# Fitting a helical minibinder to a BlaI/MecI/CopY family regulator

This site poses a problem of mixed chemistry: a binder must cover exposed hydrophobic side chains while accommodating the charged groups beside them. The target is a BlaI/MecI/CopY family transcriptional regulator from Acidobacteriota, possibly a single domain of it, and the binder has 92 residues. All structures and outcomes here come from computation, and none has been measured experimentally.

Target sequence: MTKLELELMQIIWRIGAGTVSAVQAELGRPLAYTTVQTMLNILERKGKLRRELEGRAYVYSARVTEAKALGQGVRDLIDRMFGGSSEELVMSLLKNGDIDAARLAELTRRFDEEAKKS

Starting binder: NETRAKAEETRAEIQETIKEIISTAMQIMKARKELKEAGGDSSKAKRLAKRIKRLLRKLARLFKRLDRLLARLEALSAELAEEIAEEAEESQ

At the start, the binder's first helix lays Ile18, Ile21, Ile22, Ala25 and Met29 across a nonpolar target surface that includes Val74, Ile78, Met81 and Phe82. The second helix adds Leu59, Phe63, Leu66 and Leu70. Binder Arg11 and Asp67 form salt bridges with target Glu66 and Arg75, respectively.

Each trial makes substitutions in the working design, the best binder so far, and is judged against it.

## Trial 1: arginine 11 to glutamate, isoleucine 18 to threonine, glutamate 74 to aspartate

The modelled interaction gets much weaker, and no reliable binding arrangement emerges. Glutamate puts a negative charge where the binder had paired with target Glu66, while threonine offers less hydrophobic surface to target Leu70, Val74 and Ile99. Either could hurt, but their effects cannot be separated from the shortening at position 74.

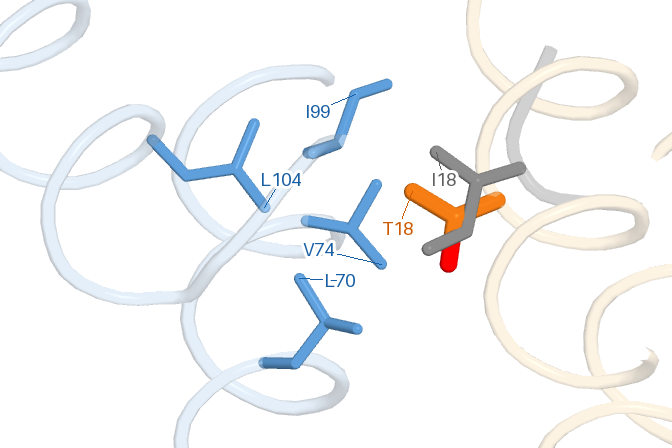
Isoleucine 18 to threonine, with the old side chain gray, the new one orange, and target Leu70, Val74, Ile99 and Leu104 blue. Each close-up shows one of several predicted models, with close polar atoms joined by dashes; the text goes by what most predictions agree on, which may be fewer bonds.

## Trial 2: lysine 36 to arginine, alanine 88 to valine

This pair strengthens the modelled interaction and enters the working design. Binder Val88 reaches target Glu54 and Val59, both in strands, where alanine had no lasting contact. Position 36 has no steady partner before or after, so the added nonpolar bulk at 88 is the likelier explanation, though it is not tested alone.

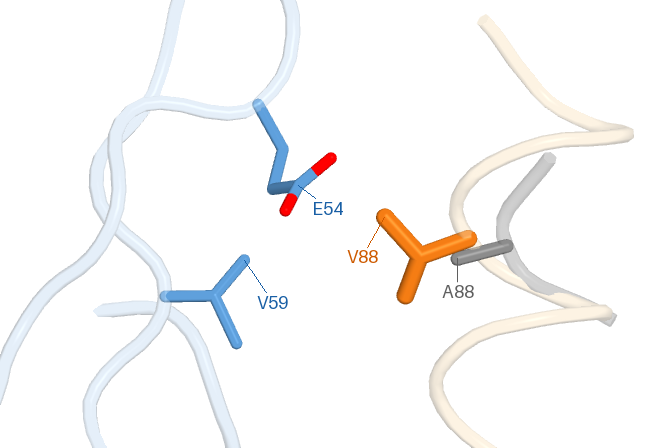
Alanine 88 to valine beside target Glu54 and Val59, with the old binder laid onto the new pose.

## Trial 3: alanine 25 to isoleucine, valine 88 to asparagine

A much weaker modelled interaction results. Binder Ile25 adds target Ile78 to its neighbours Met81 and Phe82, but the binder shifts, and its Ile21, Met26 and Met29 lose contacts. This suggests crowding. Meanwhile, polar Asn88 gives up valine's hold on the target strands.

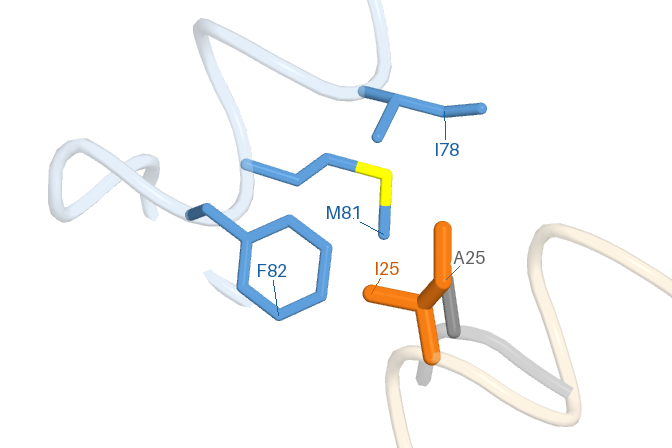
Alanine 25 to isoleucine among target Ile78, Met81 and Phe82.

## Trial 4: arginine 11 to leucine, lysine 19 to tyrosine, aspartate 67 to histidine

The modelled interaction weakens sharply, leaving the binder's placement uncertain. Leucine and histidine cannot reproduce the salt bridges to target Glu66 and Arg75, a plausible cause. Tyrosine also brings a bulky ring where lysine only skirts target Leu94, Gly97 and Ile99.

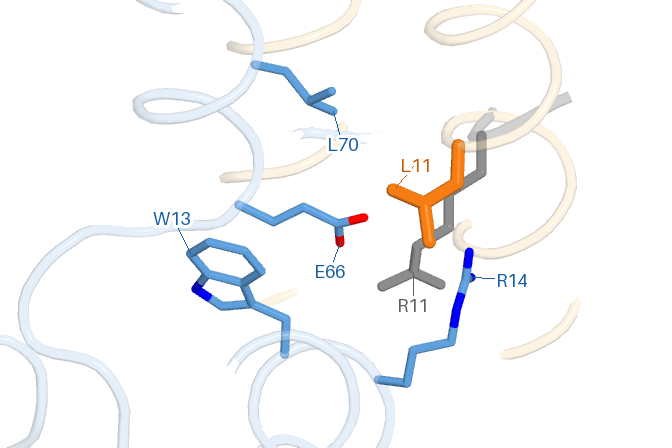
Arginine 11 to leucine, overlaid on the earlier pose near target Trp13, Arg14, Glu66 and Leu70.

## Trial 5: methionine 26 to isoleucine

The predicted strength is essentially unchanged, and methionine stays. Binder Ile26 still meets target Val90 and Met91 but no longer reaches Glu87. A shorter hydrophobic side chain apparently suffices here.

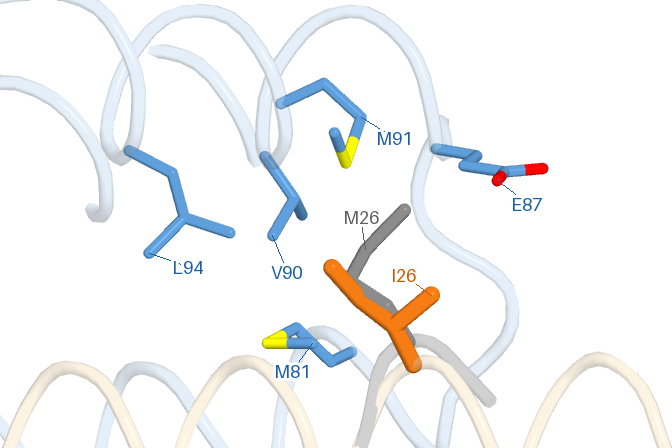
Methionine 26 to isoleucine with target Met81, Glu87, Val90, Met91 and Leu94.

## Trial 6: leucine 66 to phenylalanine, leucine 70 to aspartate, valine 88 to threonine

Together these weaken the modelled interaction. Binder Phe66 lies against target Ala67 and Gly71 instead of Val74. Binder Asp70 gains a hydrogen bond to target Thr65 but leaves target Leu70, and binder Thr88 loses the strands. The salt bridge from binder Arg11 also disappears, so the cost may be spread over several sites.

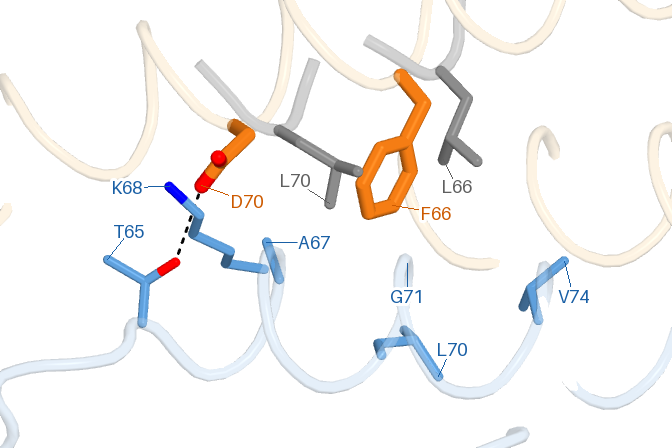
Leucine 70 to aspartate and leucine 66 to phenylalanine near target Thr65, Ala67, Leu70, Gly71 and Val74.

## Trial 7: isoleucine 84 to valine

The modelled interaction gets stronger, and valine is carried forward. Both side chains rest against target Ala17, but binder Leu80 now also contacts target Gly16. The gain belongs to this single substitution, perhaps because the smaller side chain lets the second helix settle closer to that target loop.

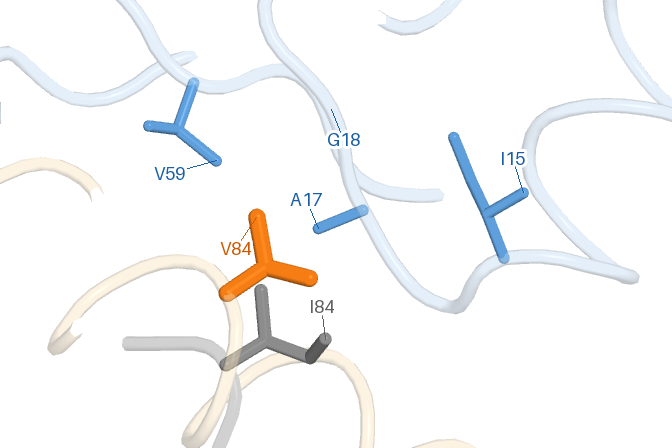
Isoleucine 84 to valine beside target Ile15, Ala17, Gly18 and Val59.

## Trial 8: alanine 60 to threonine, glutamate 74 to aspartate, alanine 85 to isoleucine

These substitutions give a stronger modelled interaction, and all three are kept. Binder Asp74 hydrogen-bonds to target Thr65 and touches Ala67, while binder Thr60 has no regular partner. Binder Ile85 picks up target Glu54 as Val88 releases it, and the contact with target Gly16 fades.

Either 74 or 85 could account for the gain. Aspartate 74 also appears in trial 1, which suggests that its companions caused that loss.

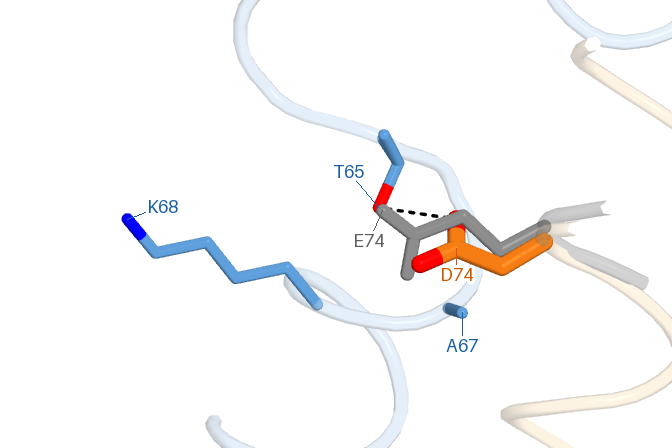
Glutamate 74 to aspartate with target Thr65, Ala67 and Lys68.

## Trial 9: isoleucine 18 to methionine, isoleucine 22 to methionine, leucine 80 to histidine

The modelled interaction is far weaker, with no dependable pose. In the working design, Ile18 fits against target Val74 and Ile99, and Ile22 against target Leu77, Met81 and Leu94. Methionine is hydrophobic too, but longer and more flexible, so shape may matter here. The more polar histidine near the target loop could also contribute.

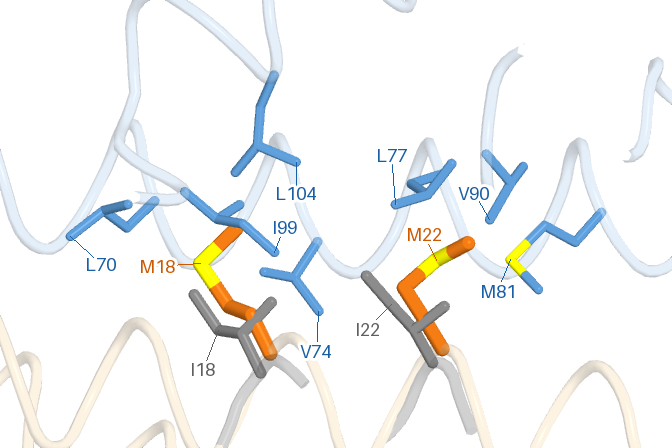
Isoleucines 18 and 22 to methionine, overlaid on the earlier pose among target residues including Val74, Leu77, Met81 and Ile99.

## Trial 10: alanine 25 to glycine, arginine 32 to asparagine

The modelled interaction holds about level, and neither substitution is adopted. Binder Gly25 only grazes target Met81 and Phe82, Asn32 drops arginine's faint contact with that phenylalanine, and binder Ile22 loses Met81. Shrinking position 25 seems easier to accommodate than enlarging it.

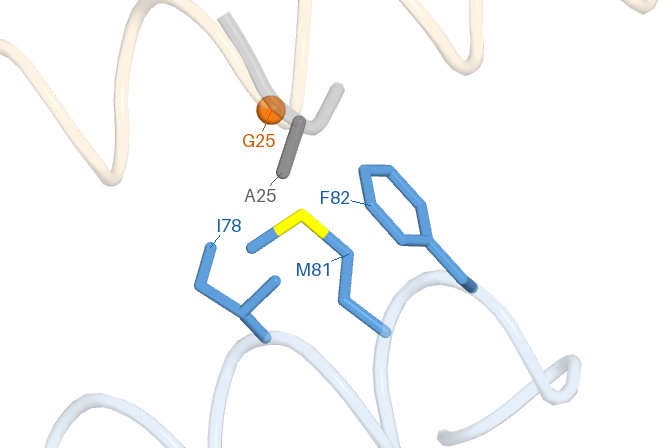
Alanine 25 to glycine beside target Ile78, Met81 and Phe82.

## Trial 11: isoleucine 22 to alanine, leucine 70 to alanine, leucine 80 to tyrosine

Predicted binding becomes much weaker, and the binder cannot be placed with confidence. The alanines remove side chains that covered target Leu77, Met81 and Leu94 from the first helix, and target Ala67 and Leu70 from the second. Lost hydrophobic burial is a reasonable explanation, with the tyrosine's part unresolved.

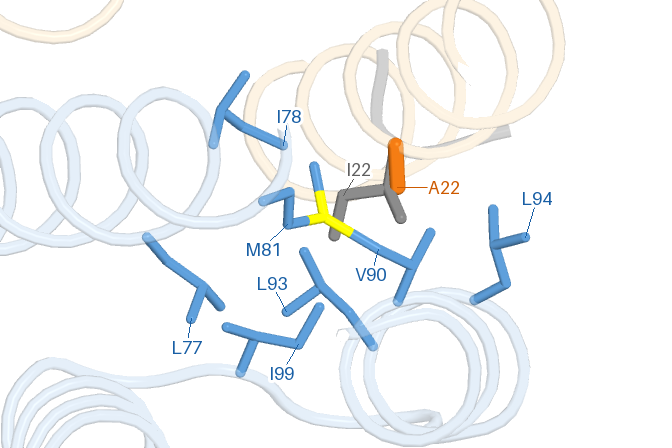
Isoleucine 22 to alanine amid target residues including Leu77, Met81, Leu93 and Leu94.

## Trial 12: alanine 25 to leucine, valine 88 to leucine

Here the modelled interaction weakens greatly. Both leucines retain their predecessors' partners, target Met81 and Phe82 for position 25 and Val59 for position 88. However, the binder moves, gaining contacts elsewhere while its Gln15, Ile18 and Ile21 lose some. As in trial 3, bulk at 25 may displace the helix, although both trials also alter 88.

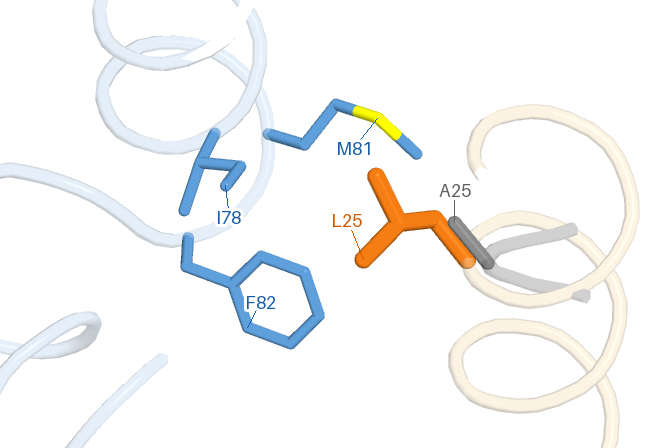
Alanine 25 to leucine near target Ile78, Met81 and Phe82, with the old binder laid onto the new pose.

## Trial 13: glutamine 15 to lysine, aspartate 67 to phenylalanine

The pair makes the modelled interaction much weaker. Binder Gln15 had hydrogen-bonded to the backbone of target Ile99, and binder Asp67 had paired with target Arg75. Neither replacement finds a stable partner, and binder Phe63 also loses touch with Arg75. These polar links may help align the hydrophobic face.

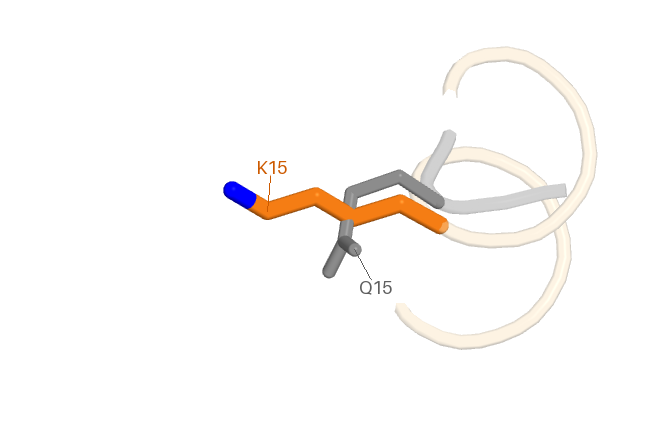
Glutamine 15 to lysine, with no target residue close enough to be drawn.

## Trial 14: leucine 66 to valine, leucine 73 to alanine, leucine 80 to methionine

The outcome is a far weaker modelled interaction without a trustworthy pose. Shortening binder residues 66 and 73 probably withdraws them from target Val74 and Glu66, respectively. Binder Leu80 only brushes target Arg14, Ile15 and Gly16, yet every replacement tried there accompanies a large loss, so it cannot be dismissed.

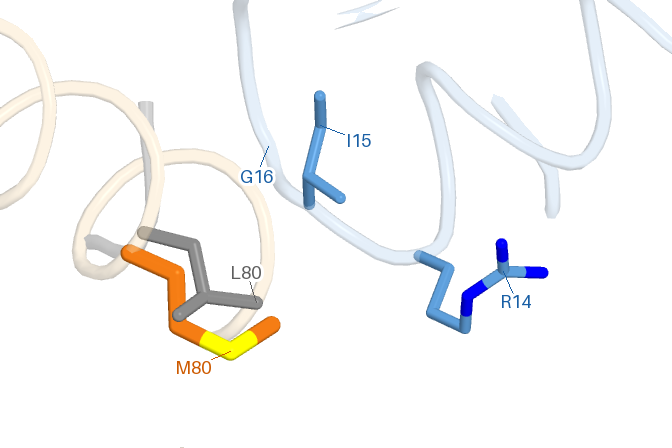
Leucine 80 to methionine, overlaid on the earlier pose beside target Arg14, Ile15 and Gly16.

## Trial 15: arginine 11 to lysine, isoleucine 22 to leucine

The modelled interaction gets weaker. Binder Lys11 preserves the salt bridge to target Glu66 but lacks arginine's packing there and its hydrogen bond to the backbone of target Trp13. Binder Leu22 exchanges target Met81 for Leu93. Conserving charge and hydrophobicity appears insufficient when the geometry changes.

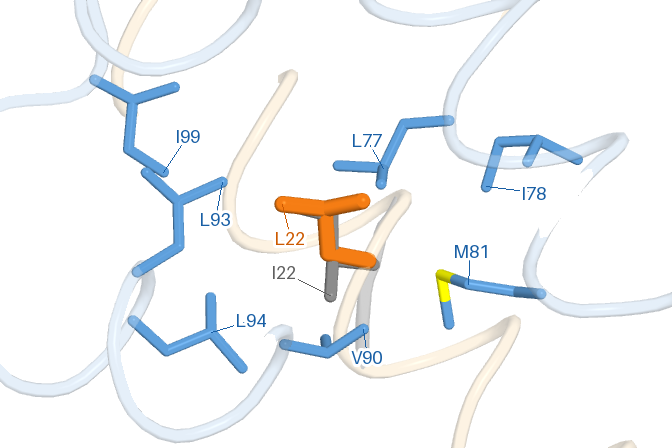
Isoleucine 22 to leucine among target residues including Leu77, Met81, Leu93 and Leu94.

## Trial 16: phenylalanine 63 to tyrosine, leucine 70 to phenylalanine, leucine 73 to methionine

A large weakening of the modelled interaction follows. Binder Tyr63 makes only glancing contact where phenylalanine had pressed against target Val74 and Arg75. Binder Phe70 extends to target Gly71, while binder Met73 leaves target Glu66. Binder Ile21 and Leu66 both lose target Val74, suggesting that the added hydroxyl or the new ring disturbs the central fit.

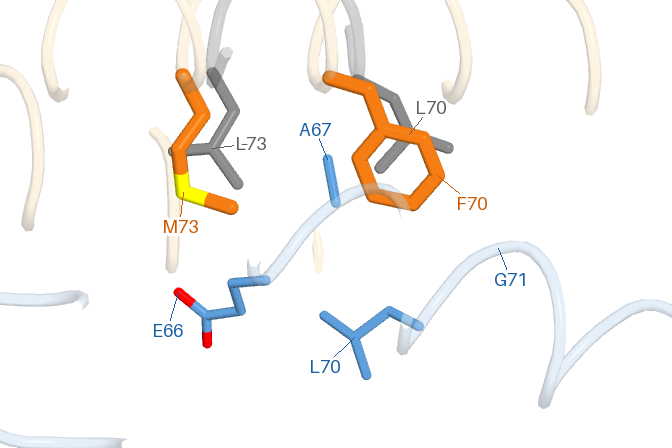
Leucine 70 to phenylalanine and leucine 73 to methionine with target Glu66, Ala67, Leu70 and Gly71.

## The resulting design

The best design is the working design from trial 8, whose modelled interaction is much stronger than the starting binder's. It carries lysine 36 to arginine, alanine 60 to threonine, glutamate 74 to aspartate, isoleucine 84 to valine, alanine 85 to isoleucine and alanine 88 to valine. Its interface is predicted with confidence.

Final binder: NETRAKAEETRAEIQETIKEIISTAMQIMKARKELREAGGDSSKAKRLAKRIKRLLRKLTRLFKRLDRLLARLDALSAELAEEVIEEVEESQ

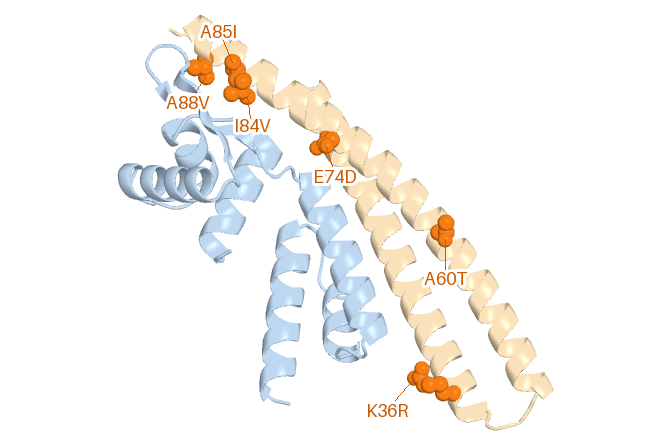
The whole final complex, with the target pale blue, the binder pale orange and side chains that differ from the start as orange spheres.

## What this target wants from a binder

The predictions favor a closely fitted hydrophobic face over target Val74, Leu77, Ile78, Met81, Phe82 and their neighbours. The binder supplies isoleucines at 18, 21 and 22, phenylalanine at 63 and leucines at 66, 70 and 73, while its Ile28, Met29 and Leu59 cover target Phe82. Binder position 25 appears to need a small residue, whereas 26 accepts methionine or isoleucine.

Around that face, the favored polar pairings are binder Arg11 with target Glu66, Asp67 with target Arg75, Gln15 with the target Ile99 backbone, and Asp74 with target Thr65. Every predicted gain includes a substitution near the end of the second helix, where the branched nonpolar Val84, Ile85 and Val88 meet target Ala17, Glu54 and Val59.

The predictions argue against bulk at binder position 25, polar residues at 88, removing the salt bridges, and trimming or reshaping the central hydrophobic side chains. These cautions come from combined substitutions, so each position's share remains an inference.